Biochemist: The target is a STAS/SEC14 domain-containing protein from Planococcaceae.

Target sequence: MLVVEKERYNMAIYEAKQELHVQILGFIRDDVVDEYIADLTATTKRVSKNMYTLVVDATYQAPVPRKVSANLGATMMTYGTLGFKEILIIMPVSKIAYVQIRNGLEPYNFPGKLYDTLAEFEARQR

Starting minibinder: MYREEFSEEGIEASIEYYNGLWFIAFVDANDKPLLAYEADVETEEEAKEEAERVARRIIEARR

The predicted pose of the binder on its target:
């Protein structure tokens, strides 16, 4: 069930799979980040999050500007504070956005699992 | 949106233009991330020149 549908992201709840999916779409400026976190927080309250997997689909995430990039790792670490059973990230096809995420997370112990491609993610349950 | 890639001596460079900004990233031959940043340039030609210059510095540092 689609719960949030915006220009730069959407959020959907799949109760049968116990998954909350967020999809990042294109260019994310710093003013969109606060709105995104607020919507994710509200959507998380609609599920029994300790029974749910958070799936962050960044396939179509564009490179982020310097201000967002500076805090990218810290922002992603907030996924680990929400109480989900598991956190799965689908990495962007943009090489630049991919490197931004990898380097942003380097100083942290990120609790989620990263999939380099959508194909790798889809194959995880074979 | 603009995208260009080139490789030299095991270093792959990628350039993207997005929302008025130029971005450059570098990986090695095994796709190990080296760096990515918002380039302080205004034109495609400037972005290409910076990517080539930085790639050469990475290559020289690895020798």
């Amino acid at each position: 069930m689609l719960v949030v549908e915006k220009e730069r992201y959407n959020m959907a709840i799949y109760e049968a799979k116990q998954e909350l999916h967020v999809q990042i779409l294109g260019f994310i400026r710093d003013d969109v980040v606060d709105e995104y976190i607020a919507d994710l927080t509200a959507t998380t309250k609609r599920v029994s999050k300790n029974m749910y997997t958070l799936v962050v689909d960044a396939t179509y995430q564009a490179p982020v500007p310097r201000k967002v990039s500076a805090n990218l790792g810290a922002t992603m670490m907030t996924y680990g504070t929400l109480g989900f059973k598991e956190i799965l990230i689908i990495m962007p096809v943009s090489k630049i956005a991919y490197v931004q995420i990898r380097n942003g997370l380097e100083p942290y112990n990120f609790p989620g699992k990263l999939y380099d491609t959508l194909a790798e993610f889809e194959a995880r349950q074979r | 949106m603009y995208r260009e890639e080139f490789s030299e001596e095991g270093i792959e460079a990628s350039i993207e233009y997005y929302n008025g900004l130029w971005f450059i990233a570098f990986v090695d031959a095994n796709d190990k991330p080296l760096l990515a940043y918002e380039a302080d340039v205004e034109t495609e030609e400037e972005a290409k020149e910076e990517a080539e210059r930085v790639a050469r510095r990475i290559i020289e540092a690895r020798r």

Structural biologist: Every structure and every shift in binding here is computed, not measured.

Biochemist: Does the p.Tyr18Leu + p.Ala25Gly mutant show enhanced affinity over the starting binder?

Structural biologist: Yes, predicted affinity is greatly enhanced, and this becomes the parent sequence. On binder strand 2, Leu18 keeps tyrosine's contact with target Phe27 and trades target Ala62 for Pro63. On strand 3, Ala25 rests against target Ile96 and Val99, whereas Gly25 only grazes Ile96. Binder Ser14 and Ala36 now reach that isoleucine, and binder Leu34 gains a backbone hydrogen bond to target Asn103. Smaller side chains may let the sheet settle closer, but neither change can be credited alone.

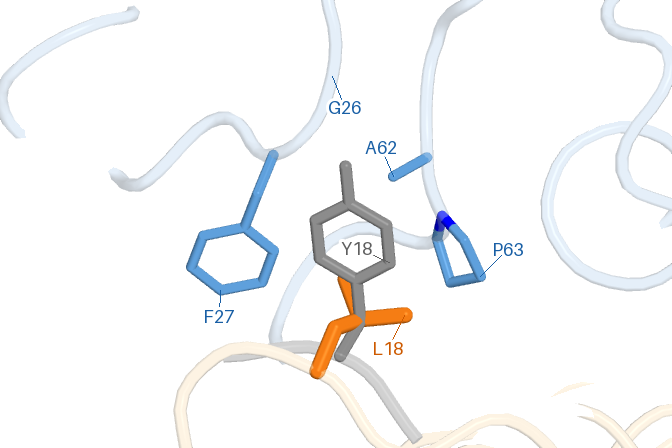
Close-up of p.Tyr18Leu, with the old side chain gray, the new one orange, and target residues including Phe27, Ala62 and Pro63 blue. The close-ups each come from a single predicted structure, whose polar contacts are dashed; the text goes by what most predictions agree on, which may be fewer bonds.

Biochemist: I only have budget for mutants that improve binding. Does p.Asn19Asp + p.Leu34Val qualify?

Structural biologist: It doesn't; predicted binding is flat. In a binder loop, Asp19 still touches target Phe27 and adds a salt bridge and backbone hydrogen bond to target Arg29, but binder Leu21 loses Phe27. On strand 4, Val34 retains the bond to target Asn103, as a backbone interaction can. Gains and losses may cancel.

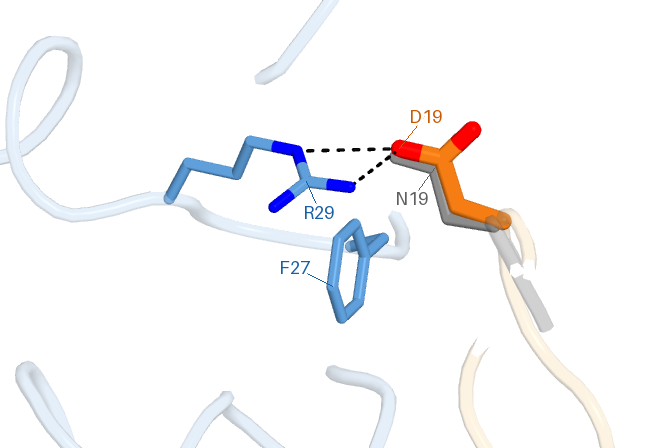
The p.Asn19Asp change beside target Phe27 and Arg29.

Biochemist: Following p.Glu16Val, how does the binder compare with the parent sequence?

Structural biologist: It is predicted to bind far worse. Glu16, on binder strand 2, lies against target Pro63 and Ile96 and hydrogen-bonds to Ser94. The mutant cannot be placed reliably on the target, perhaps because valine lacks both the reach and the polar tip.

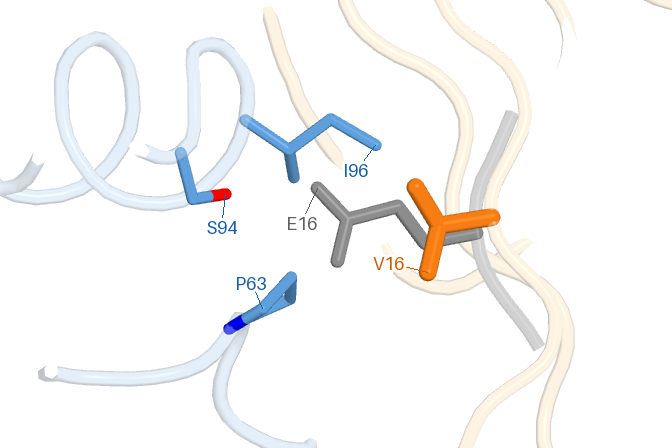
The p.Glu16Val change with target Pro63, Ser94 and Ile96.

Biochemist: Would p.Ile24Tyr make the binder better?

Structural biologist: Probably not; it looks worse in the prediction. Either residue at this strand 3 position only brushes target Ile96. However, binder Glu12 loses its salt bridge to target Lys95, and binder Ala36 loses target Ile96, suggesting that the larger ring disturbs the fit indirectly.

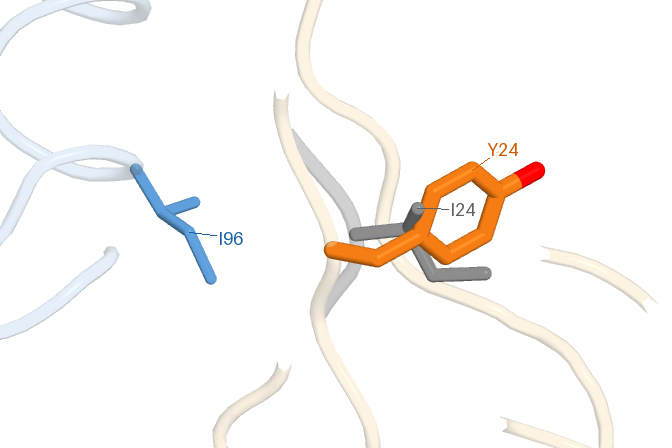
The p.Ile24Tyr change near target Ile96.

Biochemist: Does p.Ser14Trp + p.Gly25Trp enhance affinity over the parent sequence?

Structural biologist: No, predicted affinity is sharply diminished. Binder Ser14, on strand 2, contacts target Ile96, with binder Gly25 close by, and the mutant has no dependable binding arrangement. Two bulky indoles plausibly overcrowd this area, though their effects cannot be separated.

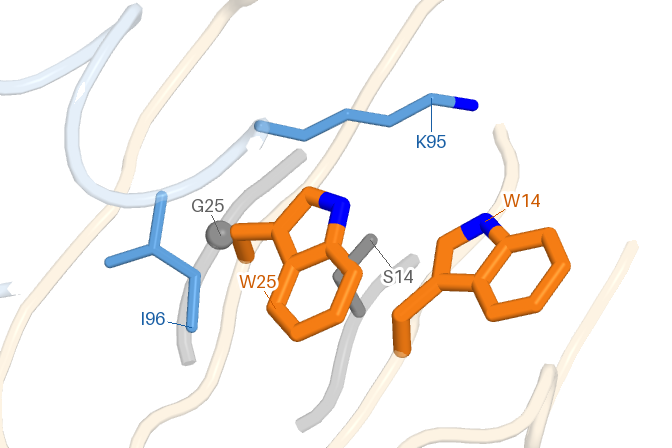
The p.Ser14Trp + p.Gly25Trp changes with target Lys95 and Ile96.

Biochemist: Does p.Asn19Ala earn a place in my budget?

Structural biologist: It does; predicted binding goes up, and this becomes the parent sequence. The binder's loop residue touches target Phe27 before and after, so the contacts don't explain the gain. A methyl group may be easier than a polar amide to shield from water beside that ring.

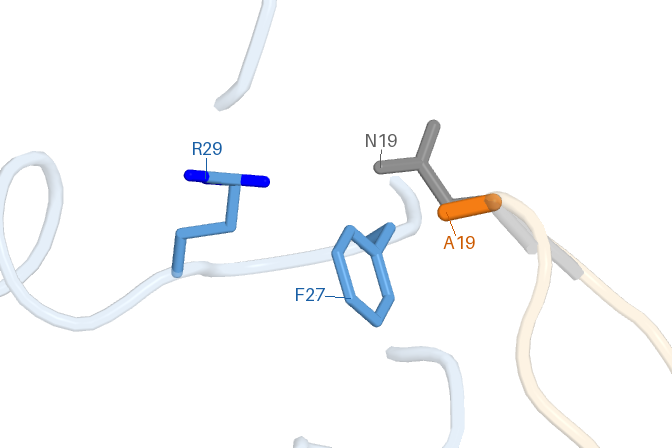
The p.Asn19Ala change beside target Phe27 and Arg29.

Biochemist: How does binding compare with the parent sequence after p.Phe23Val?

Structural biologist: It is computed to be far worse. From binder strand 3, Phe23 spans target Phe27, Pro63, Val64, Pro65 and Ile96. With valine, no trustworthy complex emerges. Its short branches probably cannot cover the hydrophobic patch that the ring fills.

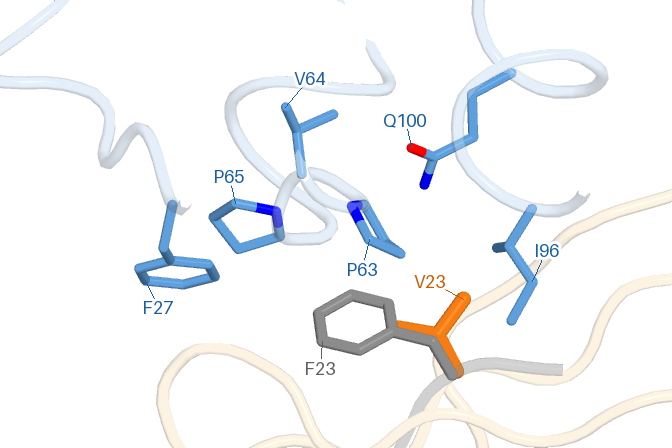
The p.Phe23Val mutant laid onto the parent's pose, with target Phe27, Pro63, Val64, Pro65 and Ile96.

Biochemist: Would p.Leu18Tyr + p.Ala36Pro improve the binder?

Structural biologist: Probably not; modelled binding looks much worse. Binder residue 18 exchanges target Phe27 and Pro63 for Ala62. On strand 4, residue 36 gives up target Ile96 and Val99 for a backbone hydrogen bond to Asn103. Binder Ser14 also loses target Ile96, and binder Ala19 and Leu21 lose target Phe27. Proline may distort the strand, but the returning tyrosine could contribute too.

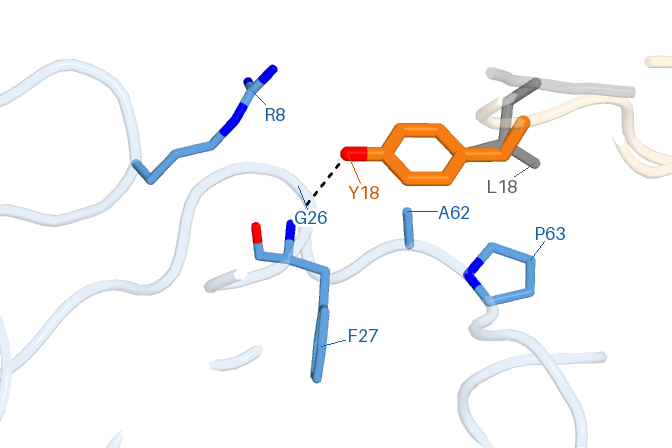
The p.Leu18Tyr change with target residues including Phe27, Ala62 and Pro63.

Biochemist: Does the p.Phe26Val mutant show enhanced affinity?

Structural biologist: No, computed affinity is greatly diminished. Phe26, on binder strand 3, hardly reaches target Val99, and valine makes no lasting contact. Binder Tyr2 picks up target Lys95 and Ile96, and binder Ala36 picks up target Gln100. Yet binder Ser14 and Glu16 lose target Ile96, and the hydrogen bond to target Ser94 disappears. I infer that Phe26 supports the binder's own fold.

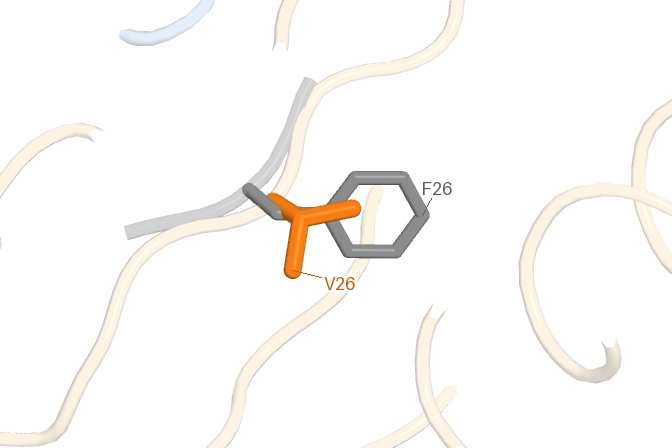
The p.Phe26Val change, with no target residue close enough to draw.

Biochemist: Is p.Glu16Phe + p.Leu18Tyr worth paying for?

Structural biologist: It isn't; predicted binding drops steeply. In the parent sequence, these strand 2 positions together engage target Phe27, Pro63, Ser94 and Ile96, while the mutant's placement is uncertain. Phenylalanine cannot supply glutamate's hydrogen bond, and the two rings may crowd each other, but neither change is isolated here.

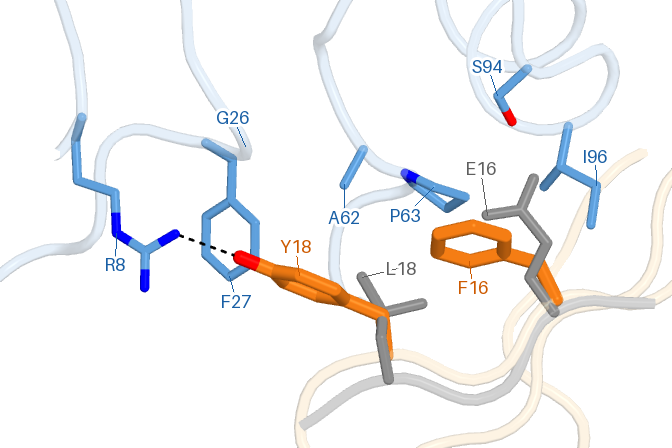
The p.Glu16Phe + p.Leu18Tyr changes with target residues including Phe27, Pro63, Ser94 and Ile96.

Biochemist: Following p.Leu18Asp, how does the binder compare with the parent sequence?

Structural biologist: It is expected to bind far worse. Leucine's contacts with target Phe27 and Pro63 give way to a faint touch on Ala62. Binder Ala19, Leu21 and Phe23 all lose Phe27 too, although Leu21 finds target Pro65. A carboxylate seems poorly suited to this greasy cluster.

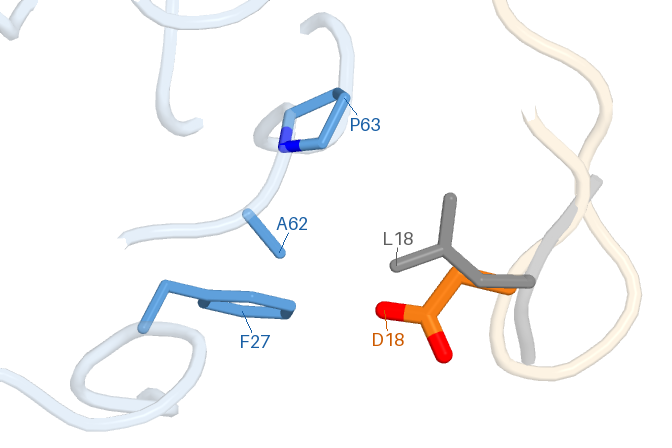
The p.Leu18Asp change beside target Phe27, Ala62 and Pro63.

Biochemist: Would p.Pro33Glu make the binder better?

Structural biologist: Probably not; the prediction is far worse. Both residues meet target Val99 and Arg102 from a binder loop, and glutamate gains no salt bridge with that arginine. Farther away, binder Glu16 loses target Ile96 and binder Leu18 loses target Pro63. The longer, charged side chain may shift how the sheet sits.

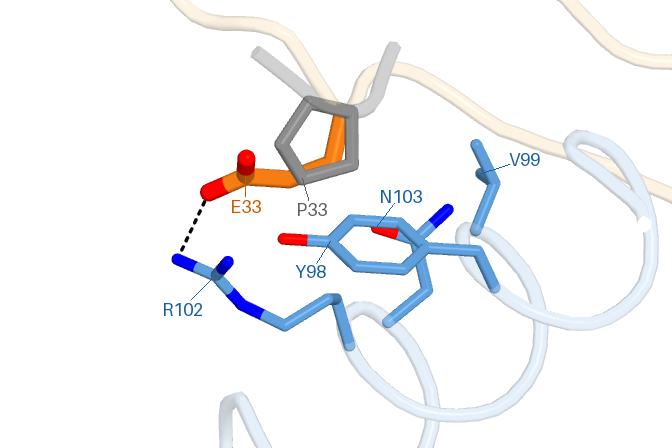
The p.Pro33Glu change with target Tyr98, Val99, Arg102 and Asn103.

Biochemist: Does p.Ser14Gln enhance affinity over the parent sequence?

Structural biologist: No, modelled affinity is much diminished. Binder residue 14 switches from target Ile96 to Lys95, binder Glu12 loses its salt bridge with that lysine, and binder Glu16 loses Ile96. The flexible glutamine may disrupt its neighbours on the strand.

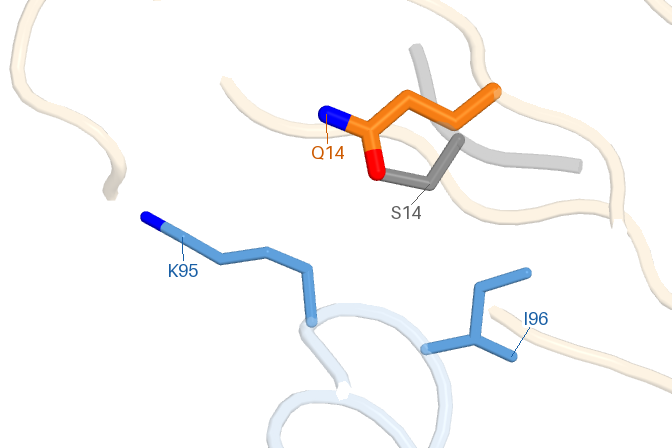
The p.Ser14Gln change beside target Lys95 and Ile96.

Biochemist: Does p.Glu12Trp qualify for my budget?

Structural biologist: It doesn't; predicted binding goes down. Glu12, on binder strand 2, pairs with the positive charge of target Lys95, whereas tryptophan finds no stable partner. Losing that salt bridge is the likely cost.

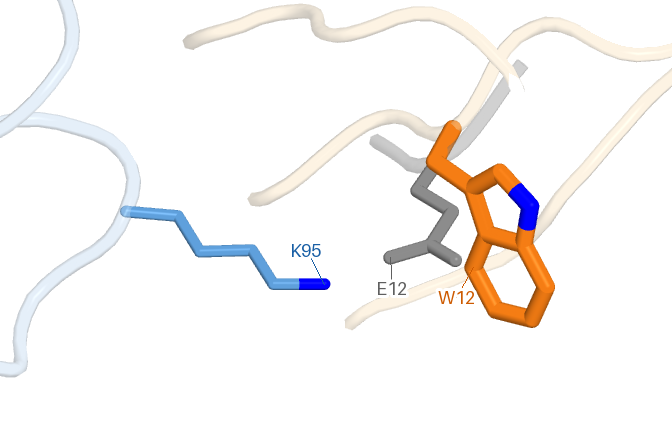
The p.Glu12Trp change near target Lys95.

Biochemist: With p.Ser14His, how does the binder compare with the parent sequence?

Structural biologist: It is predicted to bind better, and becomes the parent sequence. Binder His14 keeps serine's contact with target Ile96 and adds Lys95, with the neighbouring salt bridge intact. A compact, flat ring apparently covers both residues without the disruption that accompanies glutamine.

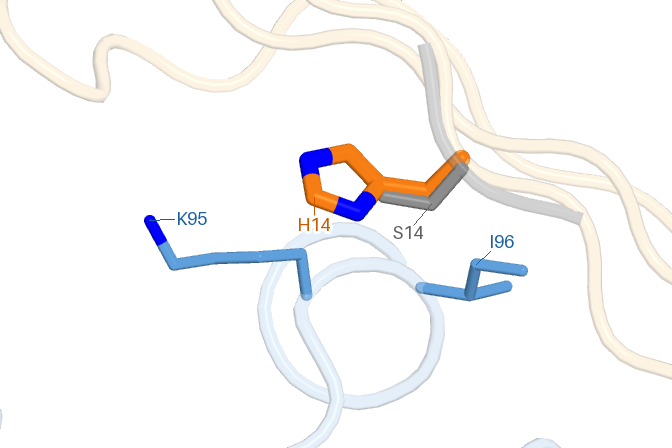
The p.Ser14His change beside target Lys95 and Ile96.

Biochemist: Would p.Phe26Tyr improve the binder?

Structural biologist: Probably not; computed binding looks worse. Either ring only skims target Val99, so the contacts offer no explanation. As with valine here, the cause may lie within the binder, where an added hydroxyl could fit poorly.

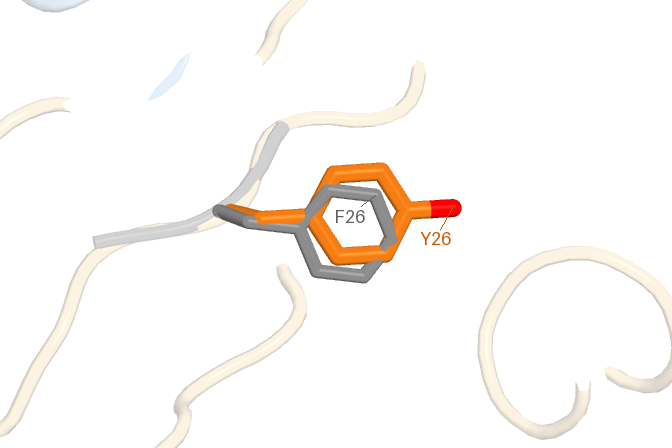
The p.Phe26Tyr change, with no target residue near enough to show.

Biochemist: Does the p.Pro33Ala mutant show enhanced affinity?

Structural biologist: No, predicted affinity is comparable, so the parent sequence stays. Binder Ala33 preserves the contacts with target Val99 and Arg102. Proline's ring thus seems dispensable, which suggests that glutamate's penalty comes from its own size or charge.

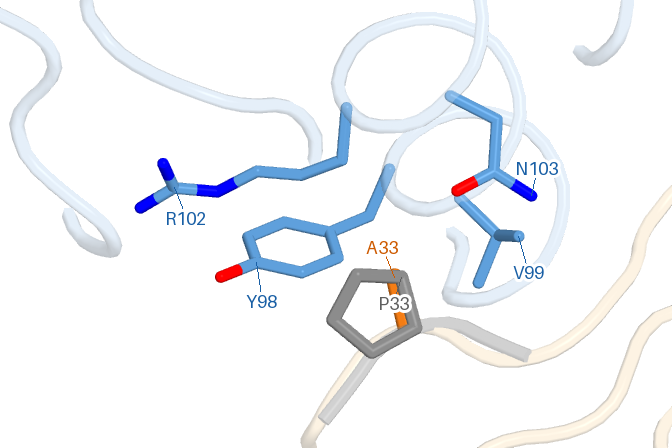
The p.Pro33Ala change with target Tyr98, Val99, Arg102 and Asn103.

Biochemist: Which design comes out best overall?

Structural biologist: The one carrying p.Ser14His + p.Tyr18Leu + p.Asn19Ala + p.Ala25Gly. It is predicted to bind far better than the start, with a confidently modelled interface.

Final sequence: MYREEFSEEGIEAHIEYLAGLWFIGFVDANDKPLLAYEADVETEEEAKEEAERVARRIIEARR

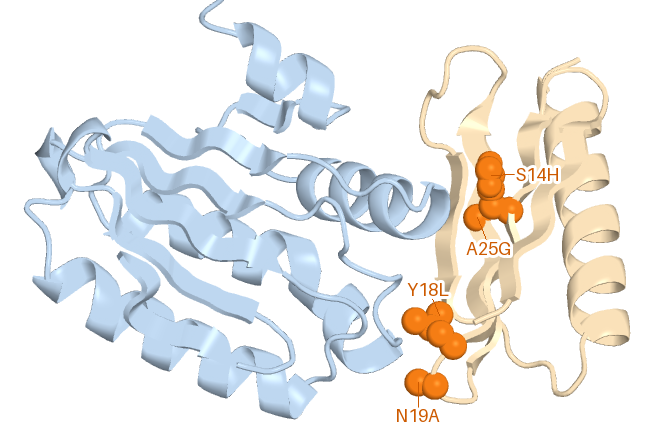
The whole final complex, with the target pale blue, the binder pale orange, and side chains that differ from the start as orange spheres.

Biochemist: So what does this target want from a binder?

Structural biologist: The predictions favor a close-fitting sheet with a hydrophobic centre. Binder Phe23 supplies a broad ring across target Phe27, Pro63 to Pro65, and Ile96, while nonpolar Leu18, Ala19 and Leu21 gather around Phe27. Against the target helix bearing Ile96 and Val99, they favor compact binder residues: His14, Ala36, proline or alanine at 33, and Gly25, though glycine's benefit appears only together with Leu18.

Polar contacts surround that centre. Binder Glu12 and Asp31 pair with target Lys95, binder Glu16 hydrogen-bonds to target Ser94, and binder Leu34 makes a backbone bond to target Asn103. Binder Glu38 holds target Arg66 through a salt bridge and hydrogen bonds. No mutant probes binder positions 21, 31 or 38, so their roles rest on modelled contacts alone.

The predictions disfavor shrinking binder Phe23, replacing Glu12 or Glu16 with hydrophobic residues, acids at 18 or 33, glutamine at 14, paired tryptophans at 14 and 25, and Tyr18 combined with Pro36. They also favor keeping binder Ile24 and Phe26, which scarcely meet the target but may hold the binding face in shape.